# Side-chain swaps in a nanobody against a winged-helix regulator

The target is a two-component transcriptional regulator of the winged helix family.

Target sequence: MSNKTTILLAEDEPALGQIIKESLETRNFNVLLCENGEIALETYNLQKPELLVLDVMMPKKDGFTLAKEIRETDNEIPIIFLTAKSQTQDVVEGFHIGGNDYLKKPFSIEELIVRINNLLKRTKTQKASEIINLANYSFNFPKQLLQFKDQEPQQLTHREAHLLFHLAKNRNKVLDRSLILNKLWGSDDFFNGRSMDVFITKLRKKLKQDETIQIINVRGFGYKLIC

Starting nanobody, numbered sequentially along the chain: QVQLVESGGGSVQAGGSLRLSCAASGSISDFDVVGWFRQAPGKEREGVAALWIILNDPYYANSVKGRFTVSLDNAKNTVYLQMNSLKPEDTALYYCAAVDLEKRPPRPGNFFAYWGQGTQVTVSA

Folding the sequences together gives this model.
């Protein structure tokens, strides 16, 4: 099966948005075109895109506000801002929010494609080399392997690995229940909440060999990995 | 393909008891949730009970609370539905259903992925 990279494009000008979408699709991307920041946030939570192309100026929710909200739960997704030529201050603000690149209007589609590919390449390399130490455990997130000391690594499922990754990246802080449910399950309904509790229980069992590691339920807020 | 097989159905008089069994072709504990459903003639299929296995957390429909108990026996690789104080309205074809939450996200109406063929329970007045 072909695994096309999914890009979320937030652009409120319909003609420009469609031209960008069609051009990226000829380059084997799957493009989710959103006409405003509210739709873009909703689409991000439901569709799990791999890169964001955000126009700064949009109705209902602008690109910087959208990026700030996304960065509350996702510090790694690549973000490219599309900015007007005269807004140098927007470039500085974009990097403070955690944007990865910007492209001044007017721009060529080829410039956008080059920047998209560069960001996707860097993110892929970063993930492939990242091993997270959790006390006496080594967690290889890209391979979904969890190893205690020198024992044989154990394979984690996709949901186990991604849940552990977010817990580990936010160790000793509360990982908000609703935010992580929306991020990893697409909604925070009762069934998804119960499903997350199942995977938390599975992770606790797989981490039991190190008594200094705990995943605690902070009632009314979420889960916290103490390491 | 994973297959679920129910057994333990039969005929009983009102006030009696039956125990249904659900076995999988693989390990039943590979599933995250196992549920029991029933369908009376001319009626829609309805949920009766479910067990969230690793949480050891049962769910029961209001019509069967206090009379039915769902449980897991790992040694026998079997989920049971103990049905006590049976009533004629409990007469139905009973189905076992299961889901692996990793492979199938929970959704209303489509929560369970695997279904047995059913076992008949008949309760006479």
């Amino acid at each position: 099966m072909s695994n096309k990279t999914t890009i979320l494009l937030a652009e409120d000008e319909p003609a420009l948005g469609q031209i960008i979408k069609e051009s990226l699709e000829t380059r084997n991307f799957n493009v989710l075109l959103c006409e405003n920041g509210e739709i873009a946030l909703e689409t991000y939570n439901l569709q799990k895109p791999e890169l964001l192309v955000l126009d700064v100026m949009m109705p209902k929710k602008d690109g910087f506000t959208l990026a700030k909200e996304i960065r509350e739960t996702d510090n790694e997704i690549p973000i490219i801002f599309l900015t007007a030529k005269s807004q140098t201050q927007d470039v500085v603000e974009g990097f403070h929010i955690g944007g990865n690149d910007y492209l001044k209007k007017p721009f060529s589609i080829e410039e956008l494609i080059v920047r998209i590919n560069n960001l996707l390449k860097r993110t892929k390399t970063q993930k492939a080399s990242e091993i997270i130490n959790l006390a006496n455990y080594s967690f290889n997130f890209p391979k979904q392997l969890l190893q205690f000391k020198d024992q044989e690594p154990q394979q984690l499922t996709h949901r186990e690995a991604h849940l552990l990754f977010h817990l580990a990246k936010n160790r000793n802080k509360v990982l908000d229940r609703s935010l992580i449910l929306n991020k990893l399950w697409g909604s925070d309904d009762f069934f998804n909440g119960r499903s997350m509790d199942v995977f938390i229980t599975k992770l606790r069992k797989k981490l039991k060999q190190d008594e200094t590691i705990q995943i605690i339920n902070v009632r009314g807020f979420g889960y916290k990995l103490i390491c | 393909q994973v297959q679920l097989v129910e057994s333990g159905g039969g005929s009983v008089q009102a006030g009696g008891s039956l125990r249904l069994s659900c076995a999988a072709s693989g390990s039943i504990s590979d599933f995250d949730v196992v549920g029991w459903f029933r369908q009376a003639p001319g009626k829609e299929r309805e949920g009766v009970a479910a067990l969230w296995i690793i949480l050891n957390d049962p769910y029961y429909a209001n019509s069967v609370k206090g009379r039915f108990t769902v449980s897991l026996d790992n040694a026998k690789n079997t989920v049971y539905l103990q049905m006590n104080s049976l009533k004629p309205e409990d007469t139905a074809l009973y189905y076992c259903a299961a889901v692996d939450l990793e492979k199938r996200p929970p959704r209303p109406g489509n929560f369970f992925a695997y279904w047995g063929q059913g076992t008949q329970v008949t309760v006479s007045a």

All structures and binding outcomes here are computed, and none has been checked by experiment.

## 1. Variant L101N

Problem: The nanobody's Leu101, in CDR3, packs against Ser195, Val198 and Phe199 on a target helix. What does L101N do?

Solution: It is predicted to impair binding severely, and no reliable pose emerges. A polar amide probably makes a poor substitute for leucine against this largely hydrophobic patch.

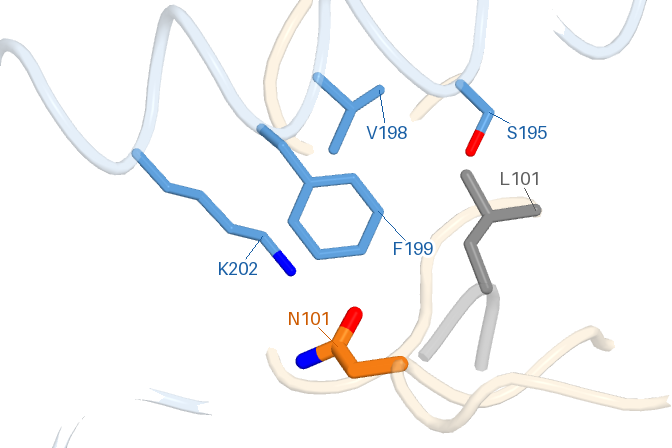
L101N is shown near target Ser195, Val198, Phe199 and Lys202, with the old side chain gray, the new one orange and target residues blue. Each close-up shows one of several predicted models, with close polar atoms joined by dashes; the text goes by what most predictions agree on, which may be fewer bonds.

## 2. Variant L55Q

Problem: Leu55 in CDR2 rests on the target's Asp197 and Val198. How does L55Q fare?

Solution: It ranks lower than the starting design. Gln55 only grazes those residues and Thr201, while the nanobody's Ile54 and Asp57 lose their packing on target Val198 and Arg194, respectively. The flexible, polar side chain may seat the loop less snugly.

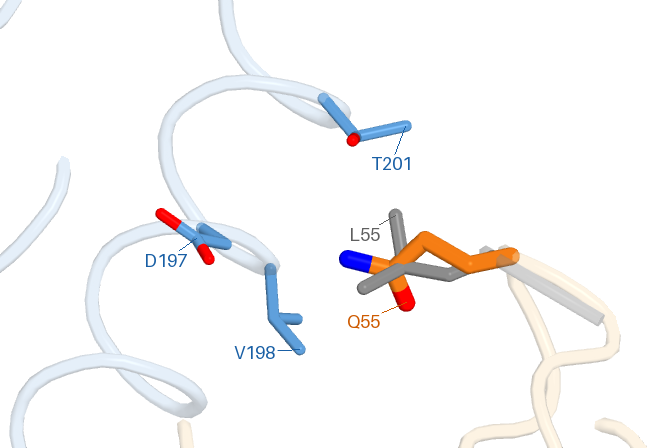
L55Q is shown with target Asp197, Val198 and Thr201.

## 3. Variant I54F and L101A

Problem: Ile54 in CDR2 touches target Val198, Thr201, Lys202 and Lys205, and Leu101 covers Ser195, Val198 and Phe199. What follows from combining I54F with L101A?

Solution: The pair is predicted to destabilize the complex greatly, leaving no dependable pose. Phenylalanine could crowd the helix and alanine could leave a gap, but this variant cannot separate the two effects.

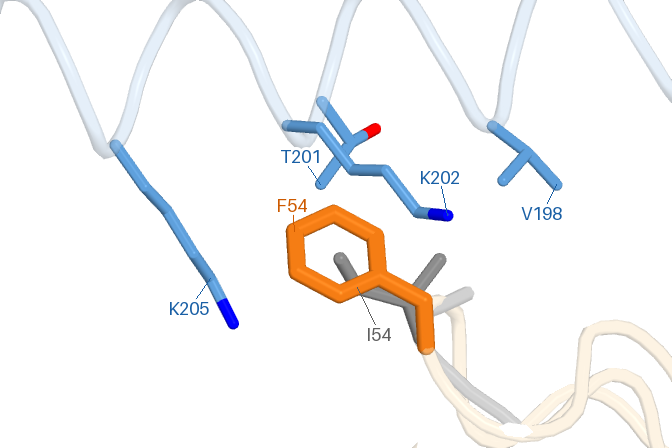
I54F is shown beside target Val198, Thr201, Lys202 and Lys205.

## 4. Variant P106T

Problem: Pro106 in CDR3 just brushes the target's Asn192. Does P106T matter?

Solution: The prediction is essentially unchanged, so the starting design is kept. Thr106 makes no lasting target contact, and the nanobody's Asp57 stops packing on target Arg194. Position 106 seems to contribute little in this pose.

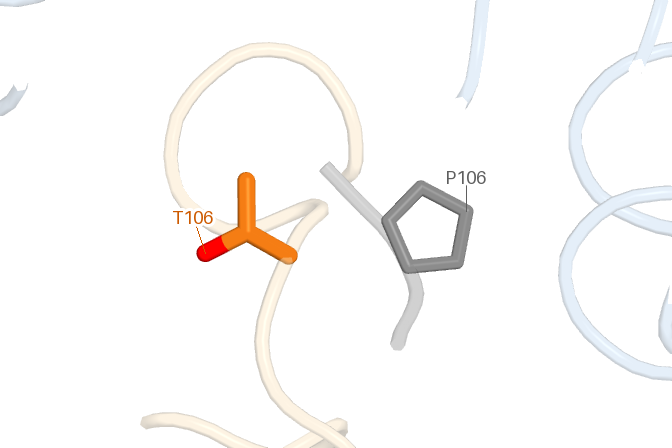
P106T is shown with no target residue near enough to draw.

## 5. Variant L101F and F111W

Problem: In CDR3, Leu101 meets target Ser195, Val198 and Phe199, while Phe111 lies against target Phe191. What happens when L101F and F111W enlarge both?

Solution: The variant comes out far behind in the prediction and has no credible pose. Added bulk may be responsible, at either position or both.

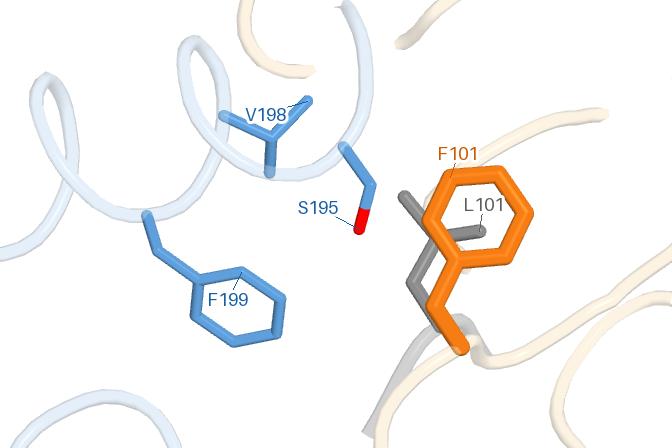
L101F is shown with target Ser195, Val198 and Phe199.

## 6. Variant L101F

Problem: How does L101F alone fare where leucine contacts target Ser195, Val198 and Phe199?

Solution: It ranks far lower, again without a reliable pose, so this swap is enough for a large drop without F111W. Hydrophobicity alone apparently does not satisfy the site, and leucine's size and branched shape probably matter too.

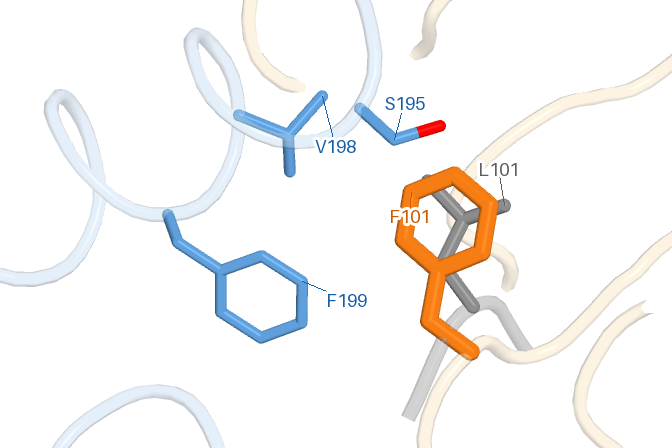
L101F is drawn beside target Ser195, Val198 and Phe199.

## 7. Variant W52G

Problem: Trp52 in CDR2 packs against the target's Arg194 and Val198. What is the effect of W52G?

Solution: It is predicted to weaken binding sharply, and the complex cannot be modelled with confidence. Glycine removes a broad aromatic surface and makes the backbone more flexible, which could both cost packing and loosen CDR2.

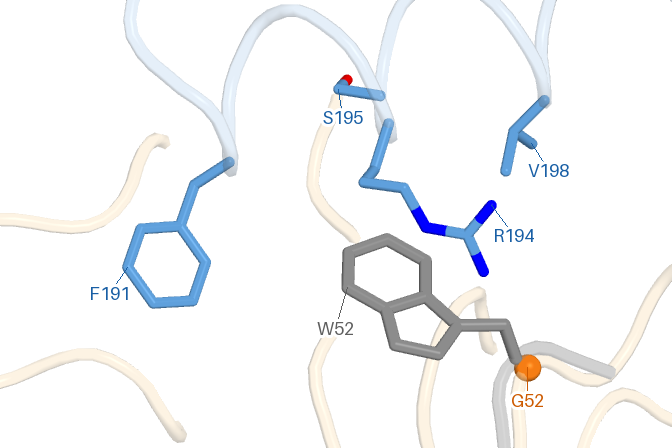
W52G is shown near target Phe191, Arg194, Ser195 and Val198.

## 8. Variant L101R

Problem: L101R puts a long, positive side chain where leucine touches target Ser195, Val198 and Phe199. How does it compare?

Solution: It ranks much lower and yields no trustworthy pose. Arginine probably fits this patch badly and is costly to bury. Together with asparagine and phenylalanine, it suggests a site that needs both leucine's shape and its nonpolar character.

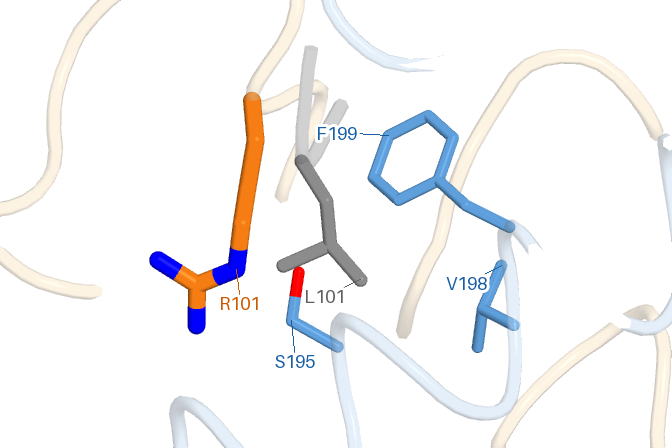
L101R is shown against target Ser195, Val198 and Phe199.

## 9. Variant L55H and F111R

Problem: Leu55 contacts target Asp197 and Val198, and Phe111 contacts target Phe191. What do L55H and F111R do together?

Solution: They are predicted to improve binding, and both carry forward in the best design so far. His55 keeps leucine's contacts and also packs on and hydrogen-bonds to target Thr201. Arg111 still lies against Phe191 and adds a salt bridge to Asp189 in a target loop.

Elsewhere, the backbone of the nanobody's Pro58 gains a hydrogen bond to target Arg194, and its Leu101 and Phe112 reach Phe191. Adding polar partners while keeping the packing plausibly explains the gain, though neither swap can be credited alone.

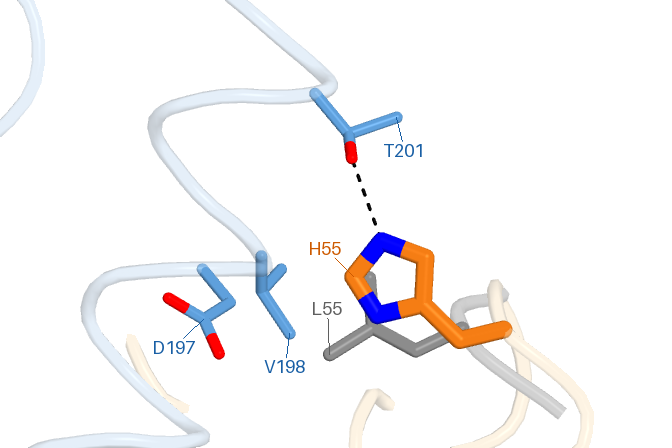
L55H is shown with target Asp197, Val198 and Thr201.

## 10. Variant D32K and I54V

Problem: Asp32 in CDR1 forms a salt bridge with target Lys202, and Ile54 now touches Val198 and Thr201. How do D32K and I54V fare?

Solution: This variant falls far behind the best design so far in the prediction, with no convincing pose. Lys32 may repel Lys202, and the shorter valine may pack less well, but their shares are unknown.

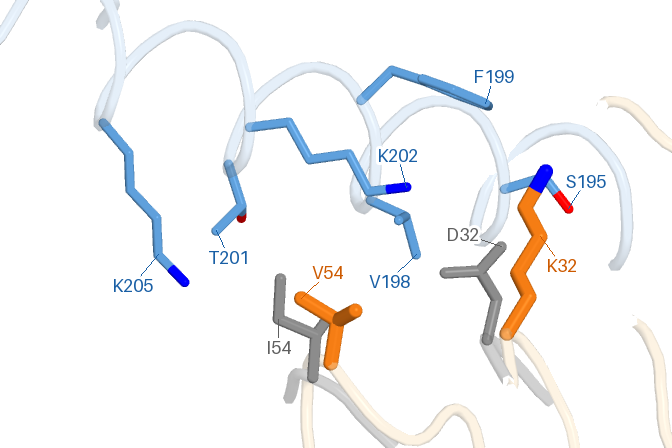
D32K and I54V are shown near target Val198, Thr201, Lys202 and Lys205.

## 11. Variant I54F

Problem: With Ile54 resting on target Val198 and Thr201, what does I54F do by itself?

Solution: It is predicted to impair binding heavily, and no reliable pose is found. The drop needs no accompanying swap at position 101. A rigid ring probably fits this stretch of helix less well than isoleucine does.

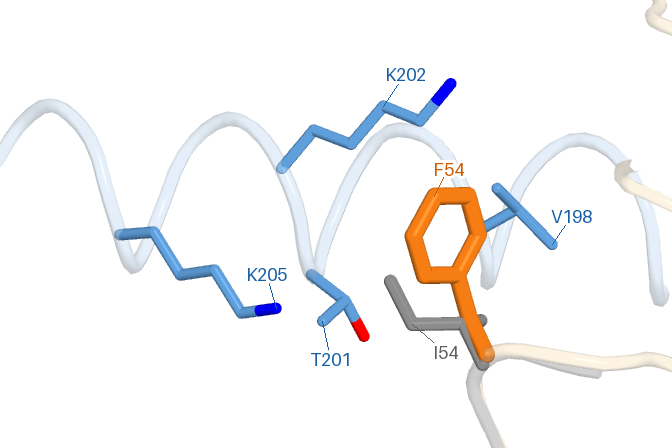
I54F is drawn with target Val198, Thr201, Lys202 and Lys205.

## 12. Variant E102D

Problem: Glu102 in CDR3 hydrogen-bonds to Thr157 in a target loop and packs on Thr157, Arg159 and Phe199. What comes of shortening it with E102D?

Solution: The swap is predicted to strengthen binding and joins the best design so far. Asp102 keeps the Thr157 and Phe199 contacts, gives up Arg159 and forms a salt bridge with target Lys202. The nanobody's Lys103 gains packing on target Glu42, while Leu101 leaves Phe191. The new bridge may outweigh both the lost contacts and the nearby like charge of target Glu160.

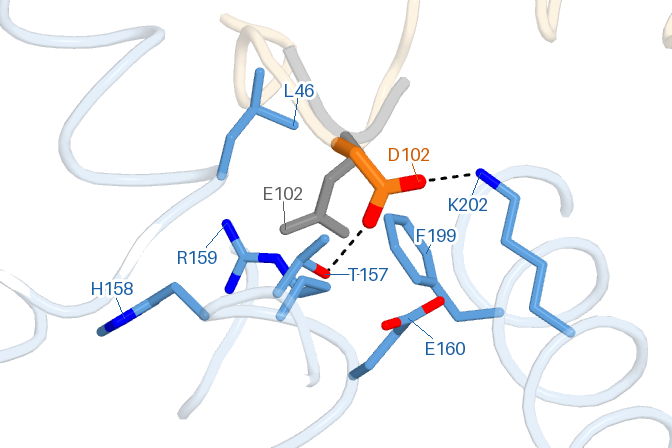
E102D is shown among target Thr157, Arg159, Glu160, Phe199 and Lys202.

## 13. Variant R107L

Problem: Arg107 in CDR3 packs on target Glu69 and forms salt bridges with Glu69 and Glu72. What does R107L change?

Solution: It is predicted to destabilize the complex. Leu107 finds no steady partner, and the pose shifts. The nanobody's Leu101 regains target Phe191, but Lys103 loses its packing on target Glu42 and Leu46 and its backbone hydrogen bond to Asn45. Arginine's charge probably anchors this part of the loop to the acidic pair.

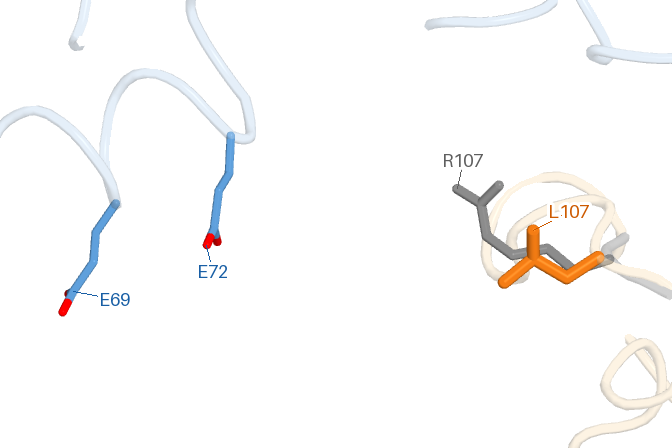
R107L is shown beside target Glu69 and Glu72.

## 14. Variant H55Y and P106D

Problem: His55 packs on target Asp197, Val198 and Thr201, hydrogen-bonding to the last. Pro106 now lies against target Trp185 and Phe191. How do H55Y and P106D fare?

Solution: The variant ranks far lower and lacks a dependable pose. Tyrosine may be too long to reproduce histidine's hydrogen bond, and aspartate may suit the aromatic surface poorly. Either or both could be responsible.

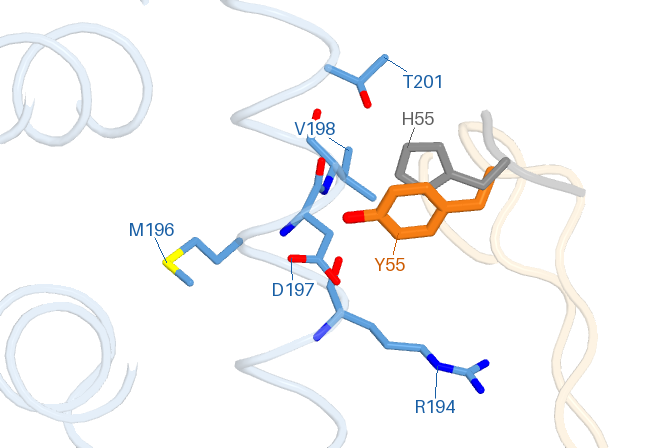
H55Y is shown near target Arg194, Asp197, Val198 and Thr201.

## 15. Variant V33F

Problem: Val33 in CDR1 touches the target's Phe191. What happens with V33F?

Solution: It is predicted to weaken binding greatly, with no credible pose. Several nanobody side chains already surround Phe191, so there is probably little room for another ring.

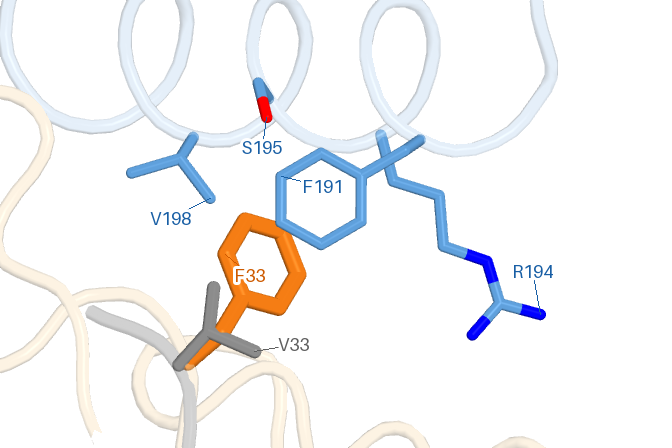
V33F is shown with target Phe191, Arg194, Ser195 and Val198.

## The overall best design

Variant 12 is the best overall. It carries L55H, E102D and F111R, ranks far higher than the starting design and has a confidently predicted interface.

Final sequence: QVQLVESGGGSVQAGGSLRLSCAASGSISDFDVVGWFRQAPGKEREGVAALWIIHNDPYYANSVKGRFTVSLDNAKNTVYLQMNSLKPEDTALYYCAAVDLDKRPPRPGNRFAYWGQGTQVTVSA

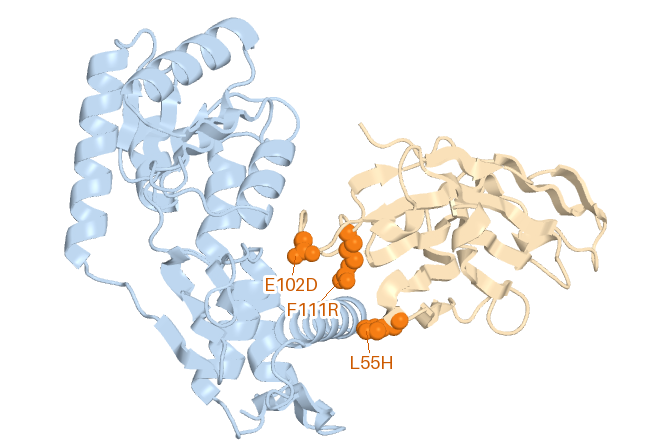
The final complex is shown with the target pale blue, the nanobody pale orange and the swapped side chains as orange spheres.

## What this target wants from a binder

The predictions favor closely fitted packing on the target's helical surface from Phe190 to Lys202. That means leucine at nanobody position 101 and isoleucine at 54, both against Val198, with a large aromatic at 52 and a small hydrophobic residue at 33, both against Phe191. Pro106 and Phe112 complete this packing.

Around that core, the predictions favor complementary charges. The nanobody's Asp32 and Asp102 pair with target Lys202, Asp57 with Arg194, and Arg107 with Glu69 and Glu72. His55, which hydrogen-bonds to target Thr201, and Arg111, which pairs with target Asp189, are supported as a combination.

The predictions argue against phenylalanine at 33, 54 or 101, polar or charged residues at 101, glycine at 52, glutamine at 55 and loss of the positive charge at 107. D32K, I54V, H55Y, P106D, L101A and F111W appear only in pairs that rank far lower, so each calls for caution while its own effect remains unknown.